The target is a killer toxin from Basidiobolus meristosporus CBS 931.73, or possibly one domain of it, and the binder is a 64-residue miniprotein. Every structure and binding effect described here is computed, and none has been measured.

Target sequence: MKQSIATAAAIFALSIGTTNGLGINCRGSSDCDFVANSGHVIAEMRQLCGGDQNQQFSNGQHIITVNEQITNFPVRRNFCAFTQNMGDRTIPKWKACQLLGFLADHGCNQCGSVPVDFPNVNDVSKGQLTVNRC

Starting binder: NPLEARMEEVRQALQEMLDEFVASGEATPEQVEEFRQWARQKYNALRPIYAPIFAREEAEEEQQ

The binder lays two helices against the target. From the first, Val10, Ala13, Leu14 and Met17 gather around target Phe34, while Arg6 and Glu20 form salt bridges with target Asp33 and Arg77, respectively. Phe21 joins second-helix residues Glu34, Phe35 and Trp38 around Phe73, on a target loop. Further along, binder Lys42, Leu46 and Tyr50 meet target Asp33. Each mutant is compared with the parent, the best design up to that point.

The first mutant combines Val10 to Ser with Ile53 to Asn, and its predicted affinity is lower. No reliable pose emerges. Val10 rests on target Phe34 in the parent, whereas Ile53 has no steady partner, so a small polar serine beside that ring is the likelier problem.

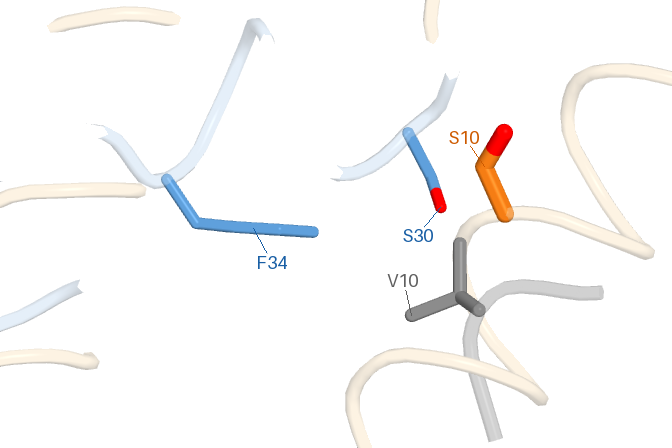
Val10 to Ser near target Ser30 and Phe34, with the old side chain gray, the new one orange and target residues blue. In every panel, a dashed line is a polar contact in that particular model; the description keeps to bonds found in a majority of the models.

Ile53 to Leu with Glu57 to Val leaves predicted affinity about level. Neither second-helix position holds a steady target contact in the parent. The pose shifts and Val57 grazes the target's Ala13, apparently too lightly to matter, so the parent stays.

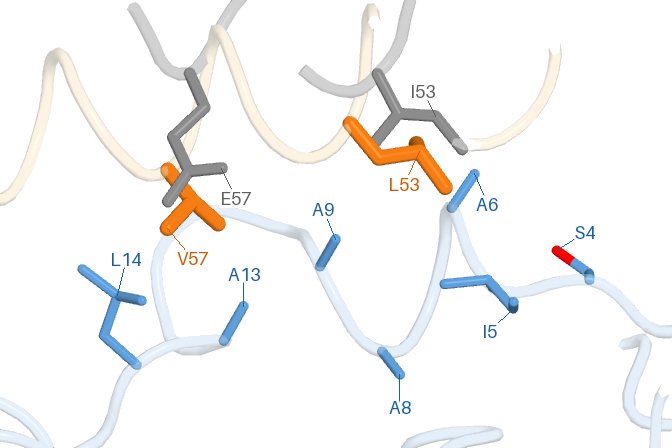
Ile53 to Leu and Glu57 to Val, with target residues including Ile5, Ala9 and Ala13.

For Met17 to Trp, Phe21 to Met and Lys42 to Asn, the predicted effect is negative, and the model finds no dependable placement. In the parent, Met17 lies among target Phe34, Ile70 and Val75, where tryptophan may be too bulky. The mutant also gives up the ring against target Phe73 and Pro74, and shortens the side chain that reaches the backbone of target Asp33.

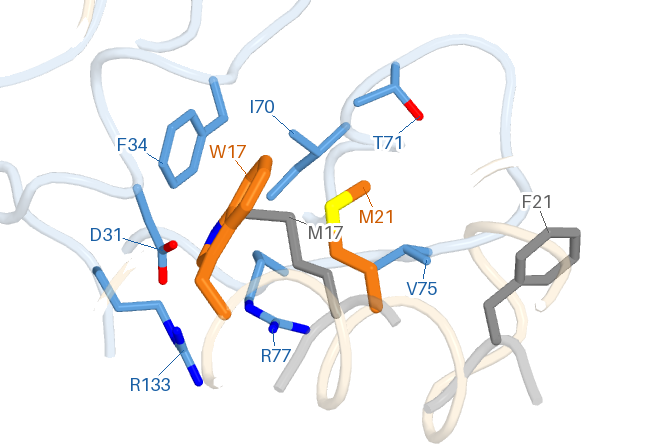
Met17 to Trp and Phe21 to Met, overlaid on the parent's pose near target Phe34, Ile70 and Val75.

Leu14 to Tyr, Lys42 to Trp and Glu57 to Arg together lower predicted affinity. The binding mode becomes uncertain. Leu14 and Lys42 both touch target Phe34, so two large rings could crowd it, and tryptophan is unlikely to reproduce the lysine's hydrogen bond.

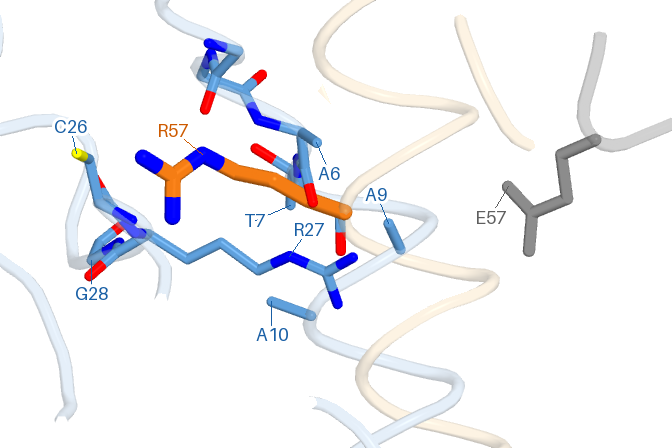
Glu57 to Arg, overlaid on the parent's pose near target Cys26, Arg27 and Gly28.

With Phe21 to Tyr and Phe35 to Trp, the predicted effect is roughly neutral. Despite a shift in pose, Tyr21 still meets target Phe73 and Pro74, and Trp35 still meets Phe73. This loop seems to accept larger aromatics without rewarding them, and neither is kept.

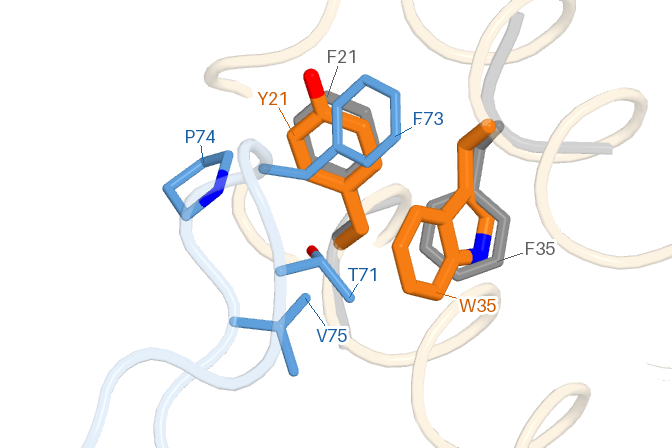
Phe21 to Tyr and Phe35 to Trp beside target Phe73 and Pro74, with the parent overlaid on the new pose.

Predicted affinity drops when Glu20 to Arg is paired with Glu57 to Arg. The mutant has no trustworthy pose. Reversing the charge at position 20 replaces the salt-bridge partner of target Arg77 with a residue that probably repels it, though Arg57 may contribute too.

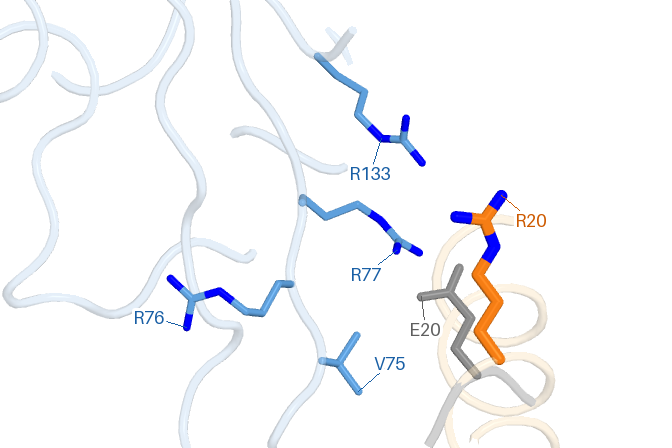
Glu20 to Arg near target Arg76, Arg77 and Arg133.

Glu34 to Ile with Leu46 to Pro has a negative predicted effect. The model cannot settle on a complex. Binder Glu34 normally leans on target Phe73, and Leu46 on target Asp33 and Phe34. Proline lacks the backbone NH that a helix needs, so distortion of the second helix is a plausible cause.

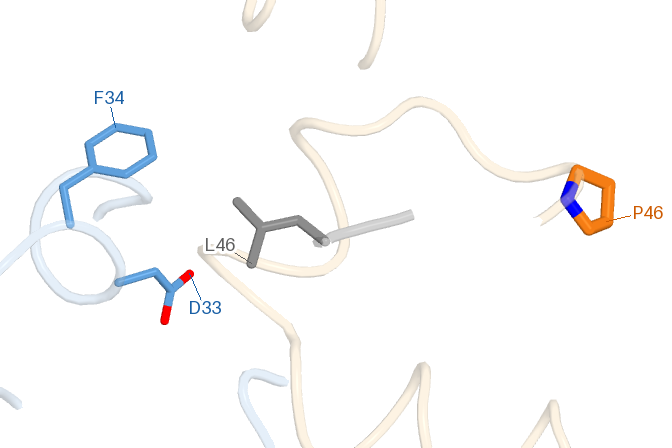
Leu46 to Pro, overlaid on the parent's pose beside target Asp33 and Phe34.

Trp38 to Tyr with Ile49 to Lys raises predicted affinity, and this mutant becomes the parent. The smaller ring keeps the contacts with target Thr71 and Phe73. Position 49, previously without a steady partner, forms a salt bridge to target Asp33, while binder Arg6 loses its own. Because one bridge replaces another, the contacts do not clearly explain the gain.

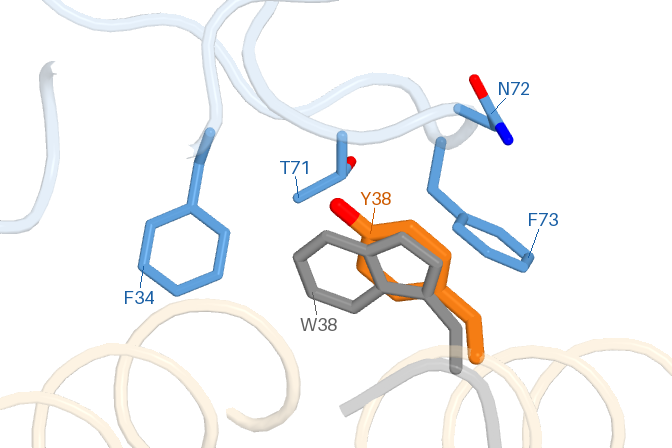
Trp38 to Tyr beside target Thr71, Asn72 and Phe73.

Met17 to His, Glu26 to Leu and Gln41 to Glu give a much lower predicted affinity. No convincing pose remains. Glu26, in the binder's loop, and Gln41, in its second helix, have no steady target contacts to lose. That points toward polar histidine being a poor match for the greasy patch of target Phe34, Ile70 and Val75.

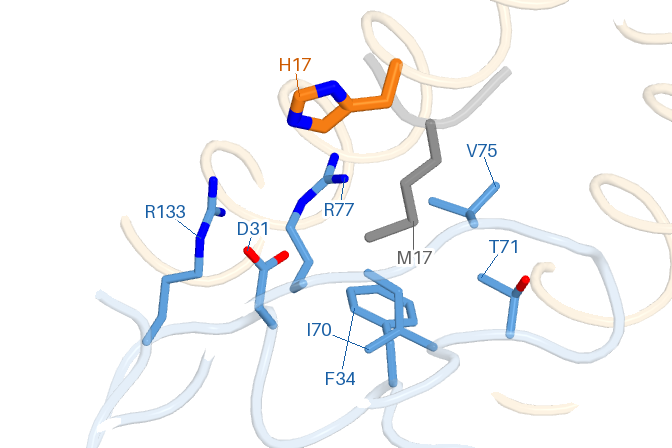
Met17 to His, overlaid on the parent's pose near target Phe34, Ile70 and Val75.

The predicted effect of Ala13 to Ile, Glu16 to Pro and Phe35 to Leu is strongly negative. The binder's placement is unresolved, and each mutation offers a possible reason. Isoleucine adds bulk where Ala13 skims target Ser30, Asp31 and Phe34, proline interrupts the first helix, and leucine removes a ring from beside target Phe73.

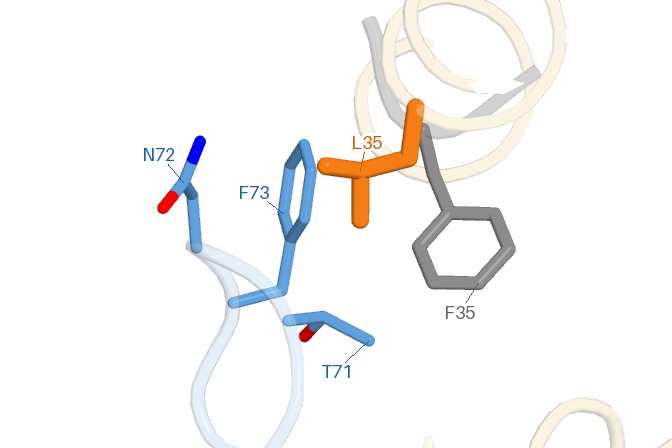
Phe35 to Leu, overlaid on the parent's pose near target Thr71, Asn72 and Phe73.

Combining Leu14 to Val, Glu20 to Asp and Phe21 to Lys sharply lowers predicted affinity. Without a reliable pose, the causes are conjecture. Valine and aspartate shorten the reach toward target Phe34 and Arg77, respectively, and lysine puts a charge against nonpolar target Phe73 and Pro74.

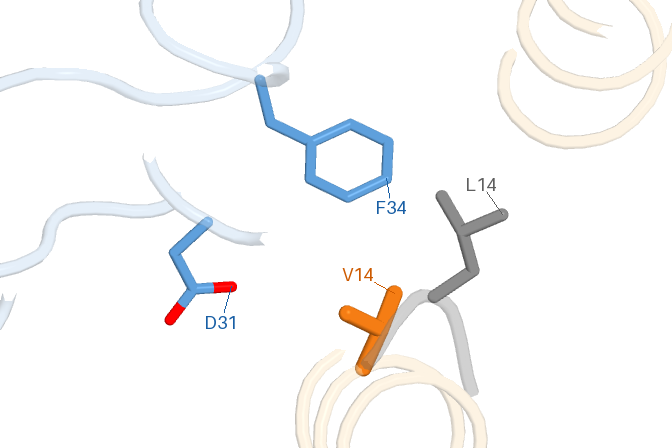
Leu14 to Val, overlaid on the parent's pose near target Asp31 and Phe34.

Met17 to His with Glu20 to Ser has a large negative predicted effect. The model again fails to place the binder with certainty. Serine cannot form the salt bridge to target Arg77, but His17 now appears in two steep declines, which strengthens the suspicion that this position needs a nonpolar side chain.

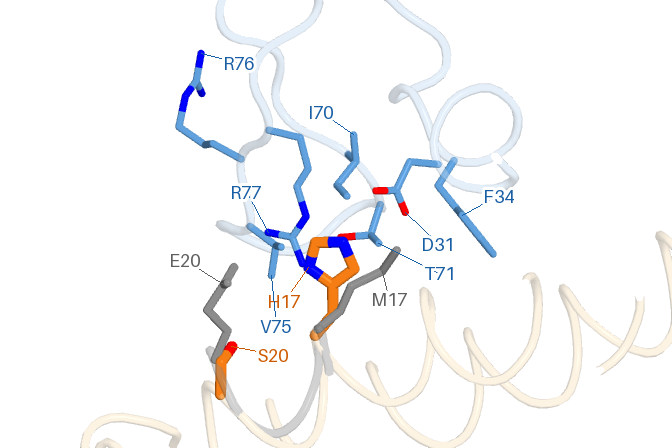
Met17 to His and Glu20 to Ser, overlaid on the parent's pose near target Phe34, Ile70 and Arg77.

Predicted affinity is far lower for Val10 to Ile, Lys42 to Leu and Leu46 to Lys. No dependable complex emerges. Val10 only brushes target Ser30 and Phe34 in this parent, whereas the other two positions have firmer roles. Leu42 cannot offer a side-chain hydrogen bond to the backbone of target Asp33, and Lys46 brings a charge near target Phe34.

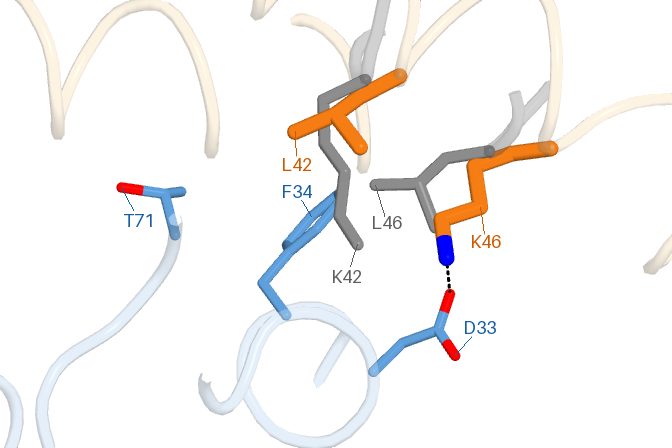
Lys42 to Leu and Leu46 to Lys near target Asp33, Phe34 and Thr71.

A mutant carrying Leu14 to Phe, Glu34 to Asp and Phe35 to His has lower predicted affinity. Its pose is uncertain. Phenylalanine may fit less well than leucine against target Phe34, while the shorter aspartate and more polar histidine probably cover target Phe73 less effectively.

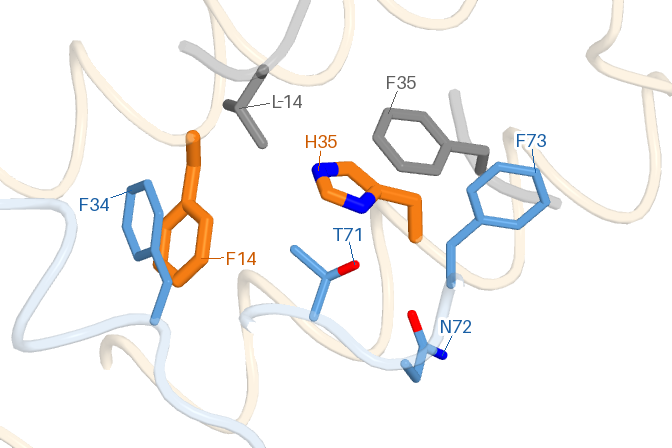
Leu14 to Phe and Phe35 to His near target Phe34 and Phe73.

Val10 to Ile with Pro52 to Glu has a strongly positive predicted effect, and both mutations are carried forward. Isoleucine's extra carbon turns a glancing touch into packing against target Phe34, although binder Arg6 loses its contact with target Ser30 and Lys42 loses its backbone hydrogen bond. Position 52 has no steady target contact either way, but removing proline may stabilize the second helix. The credit cannot be divided, though the earlier decline with Ile10 now looks more attributable to Leu42 or Lys46.

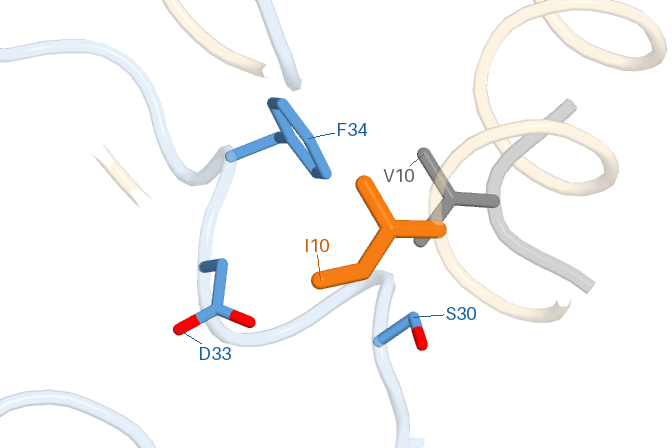
Val10 to Ile beside target Ser30, Asp33 and Phe34.

Predicted affinity is higher with Met17 to Leu, Glu20 to Ser and Gln31 to Phe, making this the new parent. Leu17 keeps target Phe34 and Ile70 but releases Val75, which binder Phe21 takes up as it leaves target Phe73 and Pro74. Phe31 sits against Phe73, which glutamine only grazed. Binder Ala13 closes on target Phe34 as Leu46 leaves it, and Lys42 regains its hydrogen bond. Ser20 gives up the bridge to target Arg77, so that bridge appears dispensable here, perhaps offset by the new nonpolar contacts.

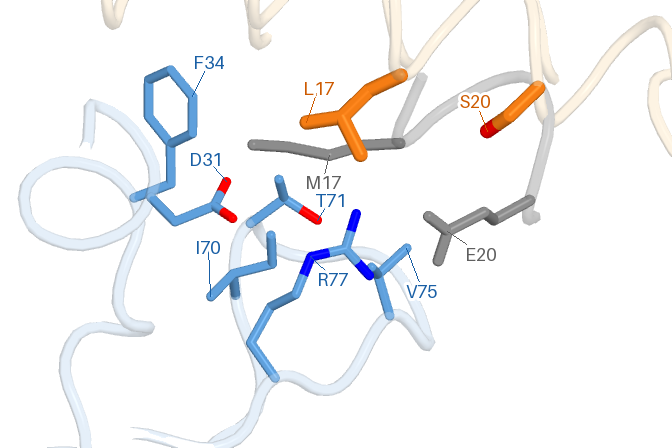
Met17 to Leu and Glu20 to Ser near target Phe34, Ile70, Val75 and Arg77.

For Glu9 to Arg with Tyr50 to Phe, the predicted effect is negative, so the parent stands. Glu9 skims target Ser30, and arginine adds only a faint touch on target Gly28. Phe50 still rests on target Asp33 but lacks the hydroxyl that hydrogen-bonds to it, the likelier source of the loss.

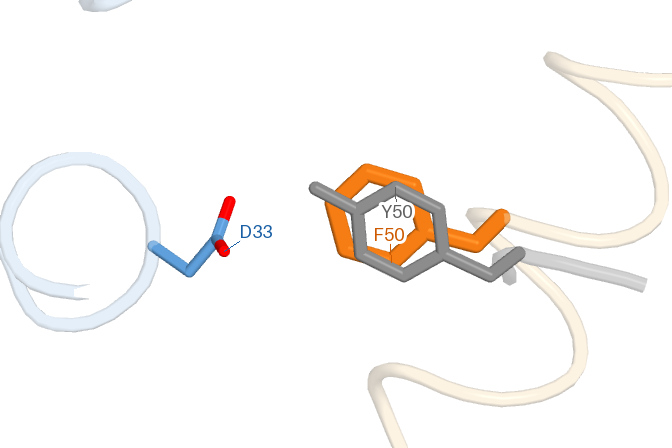
Tyr50 to Phe beside target Asp33.

The best design overall is that parent, carrying Ile10, Leu17, Ser20, Phe31, Tyr38, Lys49 and Glu52. Its predicted affinity is much higher than the starting design's, and its interface is modelled with confidence.

Best design: NPLEARMEEIRQALQELLDSFVASGEATPEFVEEFRQYARQKYNALRPKYAEIFAREEAEEEQQ

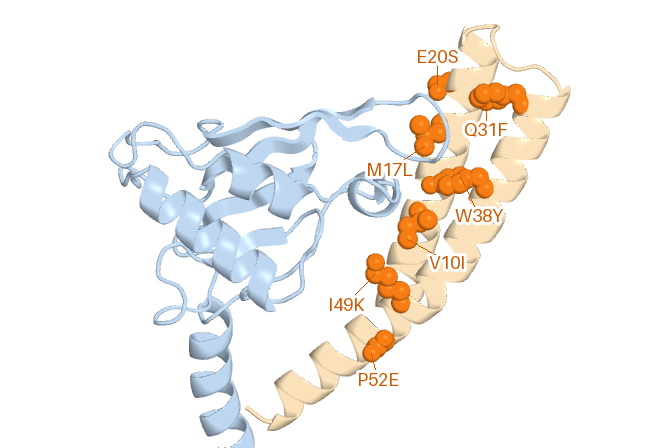
The whole final complex, with the target pale blue, the binder pale orange and side chains that differ from the start as orange spheres.

The predictions favor a binder that covers both target phenylalanines and gives target Asp33 polar partners. Target Phe34 suits aliphatic side chains, here Ile10, Ala13, Leu14 and Leu17. Target Phe73 suits rings at binder positions 31, 35 and 38, alongside Glu34, while Phe21 covers target Val75. Target Asp33 takes a salt bridge from Arg6, hydrogen bonds from Lys42 and Tyr50, and packing from Leu46. Binder Arg6 also hydrogen-bonds to the backbone of target Gly28, and Glu57 pairs with target Arg27. The bridges from binder positions 20 and 49 do not persist in the best design.

The predictions argue against prolines within the helices, polar side chains at binder positions 10 and 17, large rings at 14 and 17, a positive charge facing target Arg77, and replacing Lys42 or removing the Tyr50 hydroxyl. Since every mutant carries several mutations, each of these preferences remains an inference.